Biochemist: The target is a bacterial methyltransferase type 11 domain-containing protein.

Target sequence: MIILGLLQKYLQQDKVSRICEFGGGDSCFYEGFRKIYNKAYYKVLDNSTKGVDLFNNKYKNTPPFLQDAQICNLLIDLPKAELTFDIVFSAGLIEHFDKYHTQTMIKRHFDFTKDNGIVLITYPTPTLLYRIIRKFAEILKVWKFHDERALFFDEVHDSAKEYGELLARKLNFAIGLTQEVLVYKKIKENK

Starting minibinder: MTIEEQAEKAIKDGDVKKMKDLFAELIRRFQAGGPSYFDSLSPREQRLFFRLASTIVYELFLR

Predicted structure:
């Protein structure tokens, strides 16, 4: 898994105790993270009750200190100061907002992250290949992601660089719907 | 049947409707960002995606 490979490069397993996924719903990443970070607390924050309920029901017979999903409107809600995470990540989230709300969502990743913690964000980027494949899927009437706004690196980085130092930037070309993966270290806040 | 087996059959049979459905399903799995498909799409699955795309073009424009 590309996400786990990048995270392991910048954080030792023993130093990761709290992980947060933004917009994960019933989370397709949790099982993979659990295998690597077998002692860490895993939180899912999402504004969908259906996804949150599915996640919590799926794991209702496991120890509650291992994982929890919680309804959260990340455009509005901030963490309590001492309840932040070593890793905050999202996959396929920020591209579903207008420019202003995308900026808020990017900042929110850092708000939920401890000083020197890691933020990872993935988003589609409008390479020529991405545009060709999306257009082909639209012509075939099989494109279902109508609110997806593919993002240039500069839009994302210009918002994130105030709060974090870029550690890695990687393109995933997989099926031509090019995804960019960014890893940041949160800049220590003045206290 | 695996998605690979379904796609091979649809291509062999010239079943454009099924090819479109499988093409859309691969997009859906990739866009969901799931660790089983997004990070683990095999080179074979990626080649299958492009083969479905090219075969659909052939069936719609060349036949």
């Amino acid at each position: 898994m590309i996400i786990l490979g990048l995270l392991q490069k910048y954080l030792q397993q023993d130093k990761v105790s709290r992980i947060c996924e933004f917009g994960g719903g019933d989370s397709c990443f949790y099982e993979g993270f659990r295998k690597i970070y077998n002692k860490a607390y895993y939180k899912v924050l999402d504004n969908s009750t259906k996804g949150v309920d599915l996640f919590n029901n799926k794991y209702k017979n496991t120890p509650p200190f291992l994982q929890d999903a919680q309804i959260c409107n990340l455009l509005i809600d901030l963490p309590k100061a001492e309840l932040t995470f070593d890793i905050v990540f999202s996959a396929g989230l920020i591209e579903h907002f207008d420019k202003y709300h995308t900026q808020t969502m990017i900042k929110r990743h850092f708000d939920f992250t401890k000083d020197n913690g890691i933020v990872l964000i993935t988003y589609p980027t409008p390479t020529l290949l991405y545009r060709i494949i999306r257009k082909f899927a639209e012509i075939l009437k099989v494109w279902k992601f109508h609110d997806e706004r593919a993002l240039f690196f500069d839009e994302v980085h210009d918002s994130a660089k105030e709060y974090g130092e870029l550690l890695a930037r990687k393109l995933n070309f997989a099926i031509g719907l090019t995804q960019e993966v960014l890893v940041y270290k949160k800049i220590k806040e003045n206290k | 049947m695996t998605i690979e087996e379904q796609a091979e059959k649809a291509i062999k049979d010239g079943d454009v409707k099924k090819m479109k459905d499988l093409f859309a399903e691969l997009i859906r799995r990739f866009q969901a960002g799931g660790p089983s498909y997004f990070d683990s799409l095999s080179p074979r699955e990626q080649r299958l995606f492009f083969r479905l795309a090219s075969t659909i073009v052939y069936e719609l424009f060349l036949r």

Structural biologist: The structures and effects described here are computational predictions and may not match real binding.

Biochemist: The first round is F23Y+Q31N. Binder Phe23 rests against target Phe136, Ala137 and Val142, while binder Gln31 touches target Phe145 and hydrogen-bonds to Glu148. Does the pair make the binder stick better?

Structural biologist: No, predicted binding is far worse, with no reliable docking arrangement. A hydroxyl in a nonpolar patch or a shortened amide could be responsible.

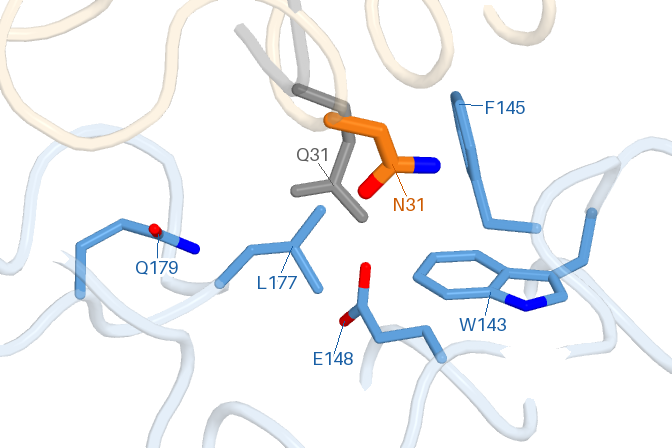
Q31N overlaid on the parent pose near target Phe145 and Glu148, with the old side chain gray, the new orange and target residues blue. Only one of the repeated predictions is pictured each time, with dashes for its possible hydrogen bonds; some don't hold up in repeat predictions, and the text doesn't count them.

Biochemist: Gln46, in the binder's third helix, contacts target Ala174. Is binding lower or higher after Q46Y?

Structural biologist: Much lower in the prediction, and the binder's placement becomes uncertain. The ring may be too bulky beside this target loop.

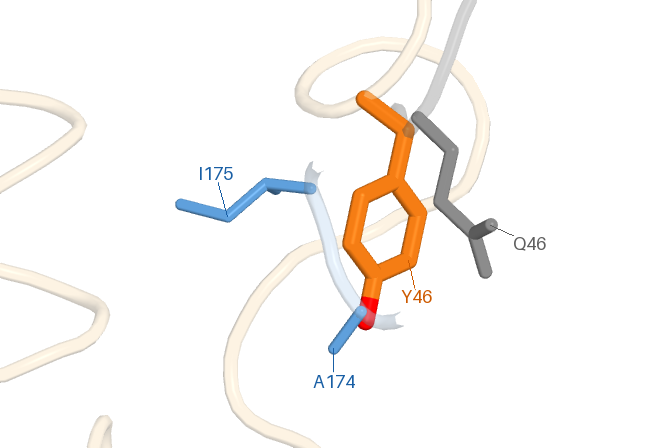
Q46Y beside target Ala174 and Ile175.

Biochemist: Lys20, in the binder's second helix, leans on target Leu140. Does K20R do anything to binding?

Structural biologist: Yes, it is predicted to weaken it greatly, leaving no trustworthy pose. The charge is unchanged, and the contacts don't explain the loss.

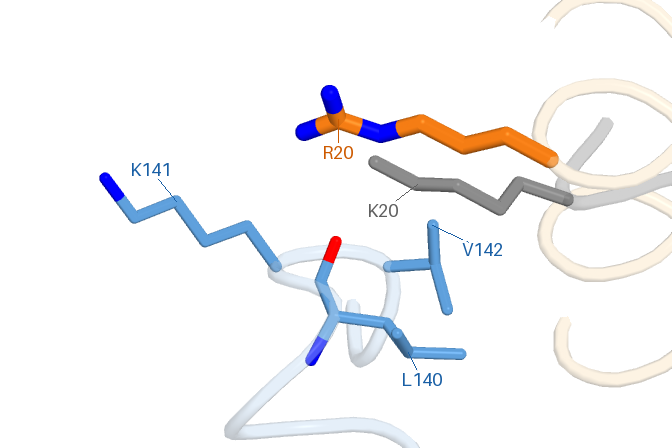
K20R overlaid near target Leu140 and Val142.

Biochemist: Say whether Q31N alone raises binding, given Gln31's contacts with target Phe145 and Glu148.

Structural biologist: It doesn't; predicted binding falls sharply and docking is unresolved, even without F23Y. In this background, the shorter amide may struggle to reach its partners.

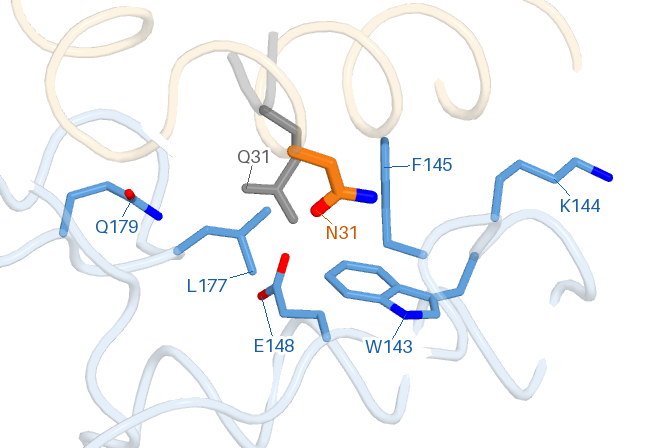
Q31N overlaid near target Phe145 and Glu148.

Biochemist: Is Q31D, replacing that same hydrogen-bonding glutamine, a neutral change?

Structural biologist: No, it's predicted to be very detrimental, with no dependable pose. Aspartate is shorter and probably repels target Glu148.

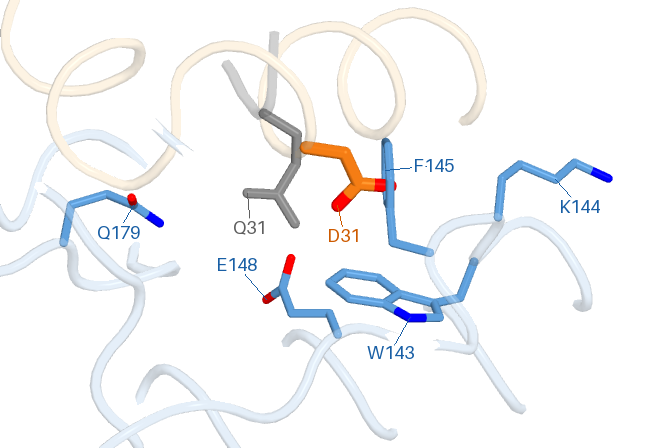
Q31D overlaid near target Phe145 and Glu148.

Biochemist: Next is K20Y+F30Y. Binder Lys20 meets target Leu140, and Phe30, also in the second helix, lies against target Ala174, Ile175, Leu177 and Gln179. Harmful or helpful?

Structural biologist: Very harmful, by prediction, and the binder finds no settled position. Either tyrosine could be at fault, so the starting design remains the parent sequence.

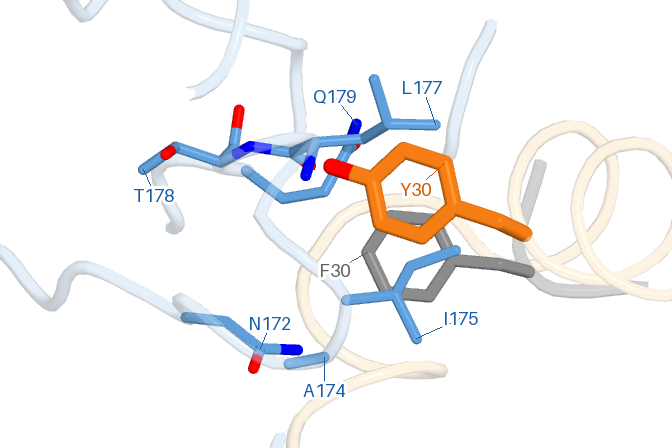
F30Y overlaid near target Ile175, Leu177 and Gln179.

Biochemist: Does F30W, changing that phenylalanine on the target's Ala174 to Gln179 stretch, improve sticking?

Structural biologist: Yes, it improves predicted binding. Trp30 keeps those contacts, reaches target Asn172 and hydrogen-bonds to the Leu177 backbone, while binder Gln31 gains a hydrogen bond to target Gln179. Indole probably suits this site because it combines a broad nonpolar face with an NH donor. F30W joins the parent sequence.

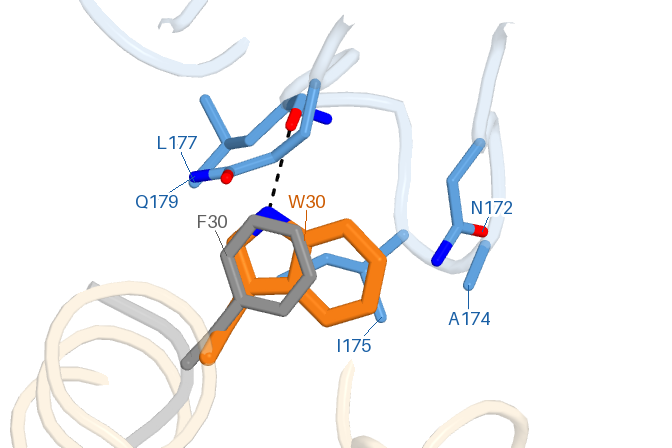
F30W among target Asn172, Ile175, Leu177 and Gln179.

Biochemist: Binder loop residue Tyr37 touches target Phe29. Is binding lower or higher with Y37D?

Structural biologist: Far lower, as modelled, with no clear pose. Swapping an aromatic ring for a small charged group probably sacrifices nonpolar packing.

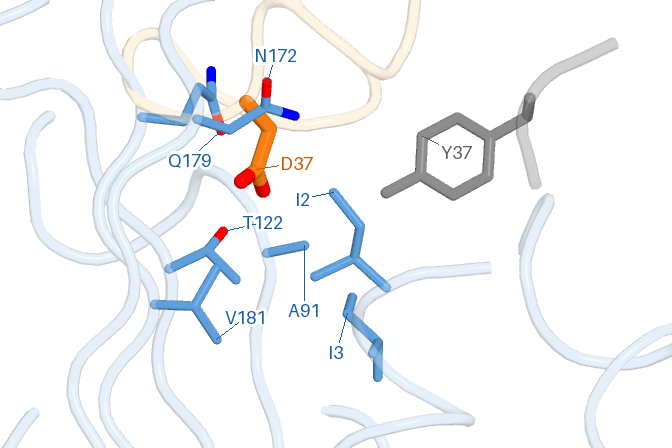
Y37D overlaid near target Ile2, Ile3 and Val181.

Biochemist: Ile56, in the binder's third helix, sits against target Phe136 and Leu140. Does I56V have any effect?

Structural biologist: Yes, expected binding weakens drastically and docking becomes unreliable. Valine is only one carbon smaller, suggesting that this patch needs isoleucine's full reach.

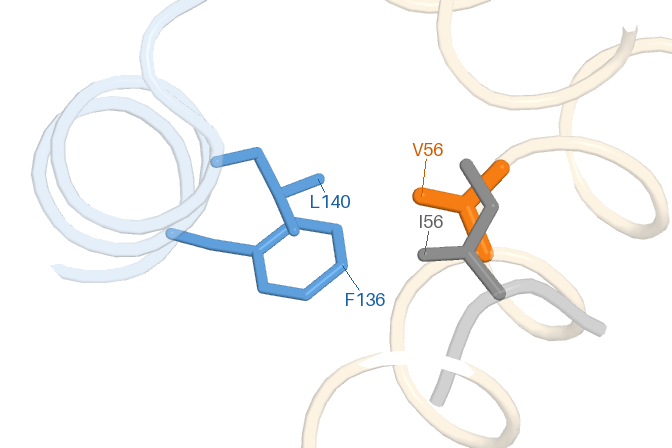
I56V overlaid near target Phe136 and Leu140.

Biochemist: Binder loop residue Leu41 contacts target Ile175. Say whether L41N raises binding.

Structural biologist: It doesn't; it greatly lowers predicted binding, and no convincing complex emerges. A polar amide is probably poor cover for isoleucine's hydrocarbon.

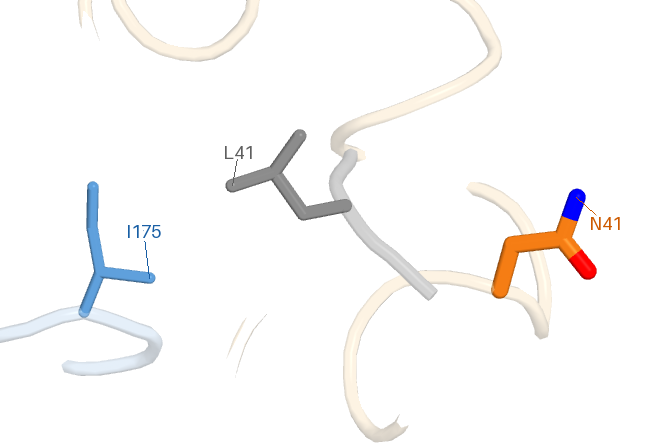
L41N overlaid near target Ile175.

Biochemist: In F23L+D39T, binder Phe23 starts against target Phe136, Ala137 and Val142, while loop residue Asp39 only grazes target Met1. Is this neutral?

Structural biologist: No, it's computed to be strongly detrimental, leaving the pose undefined. Leucine may underfill the ring's site, but the threonine could also matter.

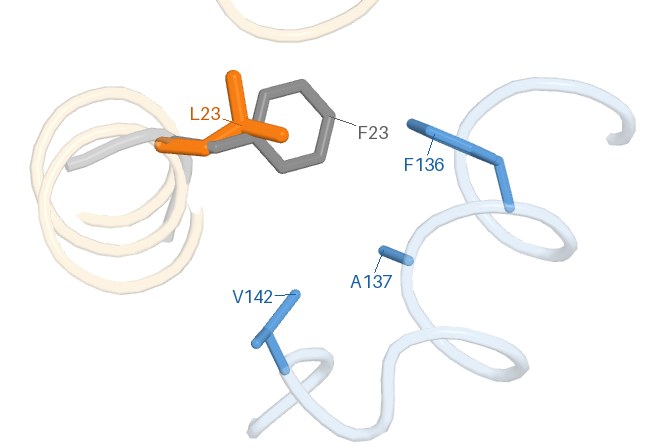
F23L overlaid near target Phe136, Ala137 and Val142.

Biochemist: F23E+G33D changes that same ring and binder Gly33, which brushes target Cys28. Does it harm or help the complex?

Structural biologist: It harms it badly in the prediction, with no credible placement. Burying glutamate in a nonpolar patch is probably costly, though Asp33's share is unknown.

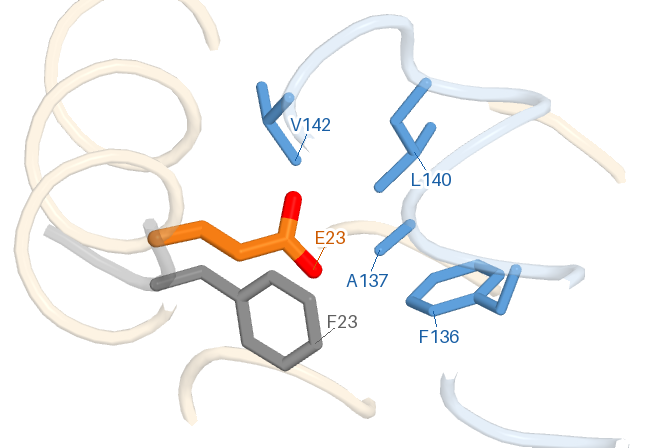
F23E overlaid near target Phe136, Leu140 and Val142.

Biochemist: Now R28Y+A32R, in the binder's second helix. Arg28 lies against target Phe145, and Ala32 hardly reaches target Cys28. Does the binder stick better?

Structural biologist: Yes, predicted binding improves. Arg32 forms a salt bridge with target Asp26, Tyr28 only skims Phe145, and binder Phe23 gains contact with target Leu140. The charge pairing is a plausible reason, but neither mutation is isolated. Both enter the parent sequence alongside F30W.

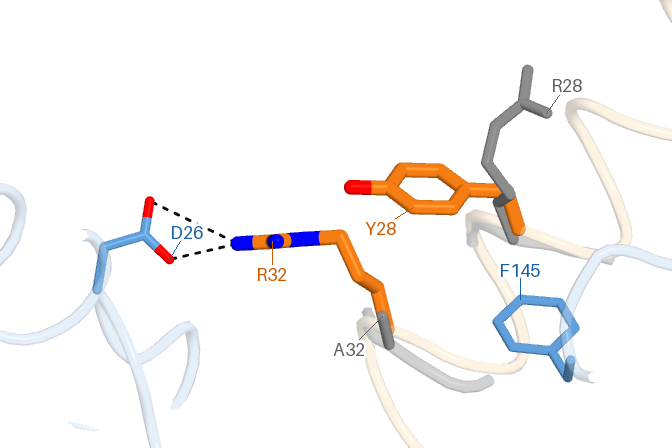
R28Y+A32R with target Asp26 and Phe145.

Biochemist: In this parent sequence, Gln31 still touches target Phe145 and hydrogen-bonds to Glu148. Is binding lower or higher after Q31D here?

Structural biologist: Lower, the prediction says, although a pose survives this time. Asp31 keeps the Phe145 contact but puts its negative charge near Glu148, so repulsion likely replaces the hydrogen bond.

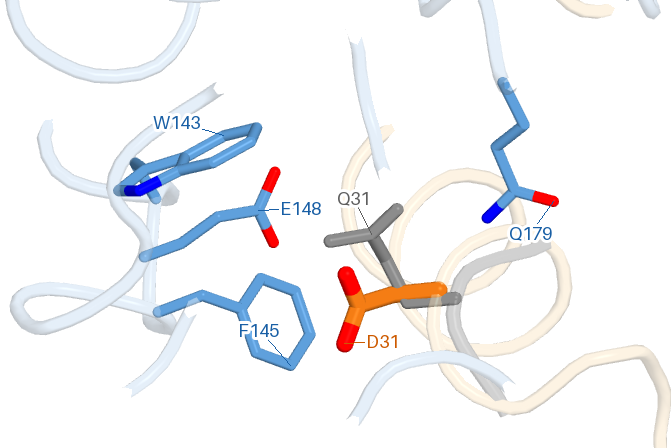
Q31D beside target Phe145 and Glu148.

Biochemist: Does K20Q do anything, given binder Lys20's contact with target Leu140?

Structural biologist: Yes, modelled binding weakens severely and the pose is uncertain. Since arginine also fares poorly, charge alone seems insufficient as an explanation; lysine's slender hydrocarbon stem may fit best.

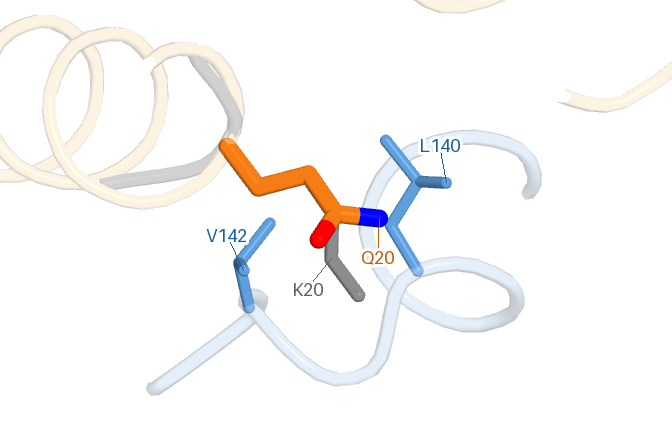
K20Q overlaid near target Leu140 and Val142.

Biochemist: Say whether Q31N+R32K raises binding. Binder Gln31 engages target Phe145 and Glu148, and Arg32 pairs with target Asp26.

Structural biologist: It doesn't; predicted binding is about flat. Asn31 keeps both interactions, so asparagine's effect evidently depends on context. Lys32 gives up the salt bridge and rests on Phe145. Binder Tyr28 also settles on Phe145, and Pro35 meets target Met1 and Phe29, while binder Tyr37 loses Phe29 and Phe38 loses target Asn172. Gains and losses may cancel, and the parent sequence stays.

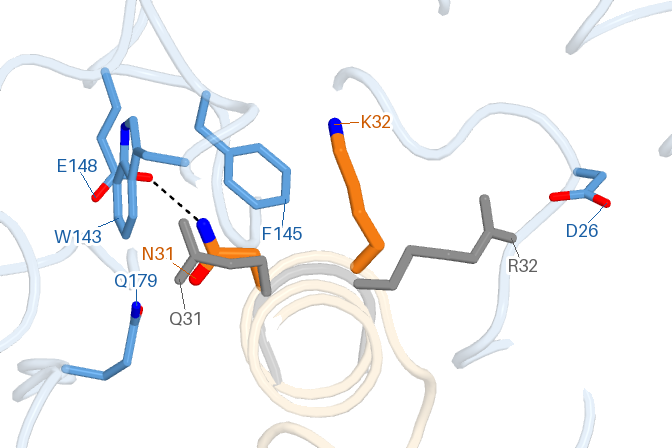
Q31N+R32K near target Asp26, Phe145 and Glu148.

Biochemist: Phe50, in the binder's third helix, touches target Ile175. Is F50L a neutral mutation?

Structural biologist: No, it's predicted to be detrimental. Leu50 makes no consistent target contact, probably because it lacks the ring's reach.

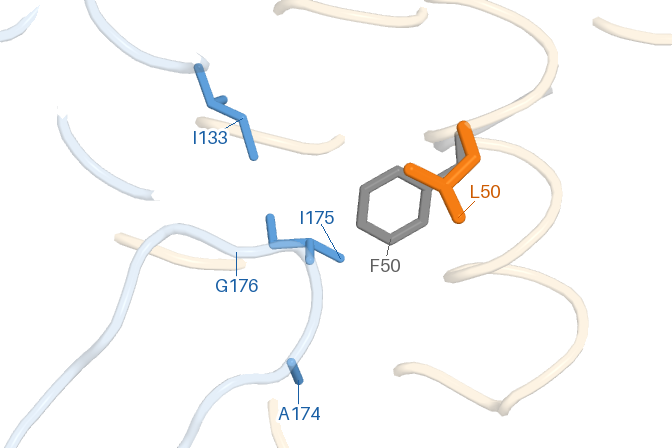
F50L near target Ile133 and Ile175.

Biochemist: Ala24, in the binder's second helix, contacts target Val142. Is A24I harmful or helpful?

Structural biologist: Very harmful, as computed. Ile24 keeps Val142 and adds target Lys144, but binder Phe23 loses target Ala137 and Leu140, and binder Ile27 loses target Trp143. The extra bulk seems to wedge the helix away.

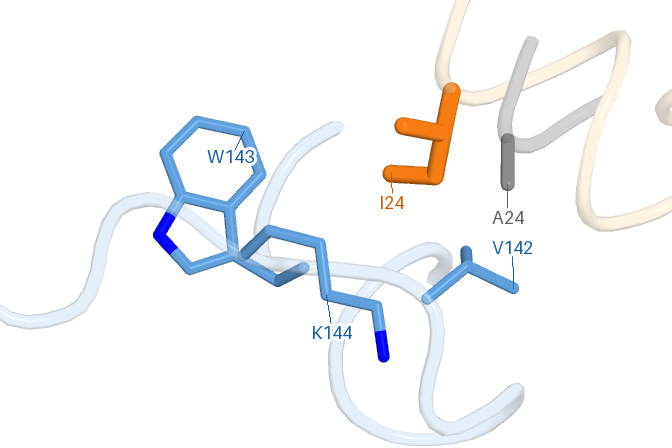
A24I beside target Val142, Trp143 and Lys144.

Biochemist: Which design comes out best overall?

Structural biologist: The one carrying R28Y+F30W+A32R. It has a confidently modelled interface and is predicted to bind far better than the start.

Final sequence: MTIEEQAEKAIKDGDVKKMKDLFAELIYRWQRGGPSYFDSLSPREQRLFFRLASTIVYELFLR

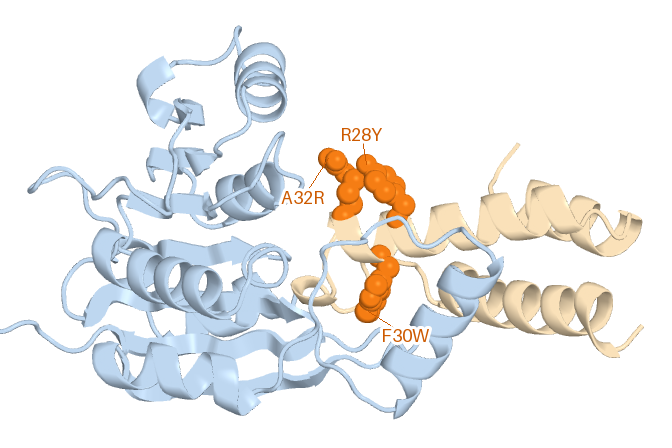
The final complex, with the target pale blue, the binder pale orange and side chains that differ from the start as orange spheres.

Biochemist: What does this target want from a binder?

Structural biologist: The predictions favor close nonpolar coverage of two areas. Around target Phe136, Leu140 and Val142, they favor binder Phe23, a full-length Ile56, a small Ala24 and lysine specifically at 20. Around target Ile175 and Leu177, they favor Leu41, an aromatic Phe50 and Trp30, with its hydrogen bond to the target backbone. Binder Ile27, Phe49 and Val57 add nonpolar contacts, though none is varied here.

Nearby, they favor binder Tyr37 against target Phe29 and a neutral amide at 31 facing target Glu148, with glutamine the safer choice. Arg32 opposite target Asp26 comes with a predicted gain when paired with Tyr28, but its salt bridge appears dispensable.

The predictions argue against negative charge at binder positions 31 and 37, added bulk at 24 and 46, and smaller or polar replacements for the nonpolar contacts, where even conservative swaps can be costly.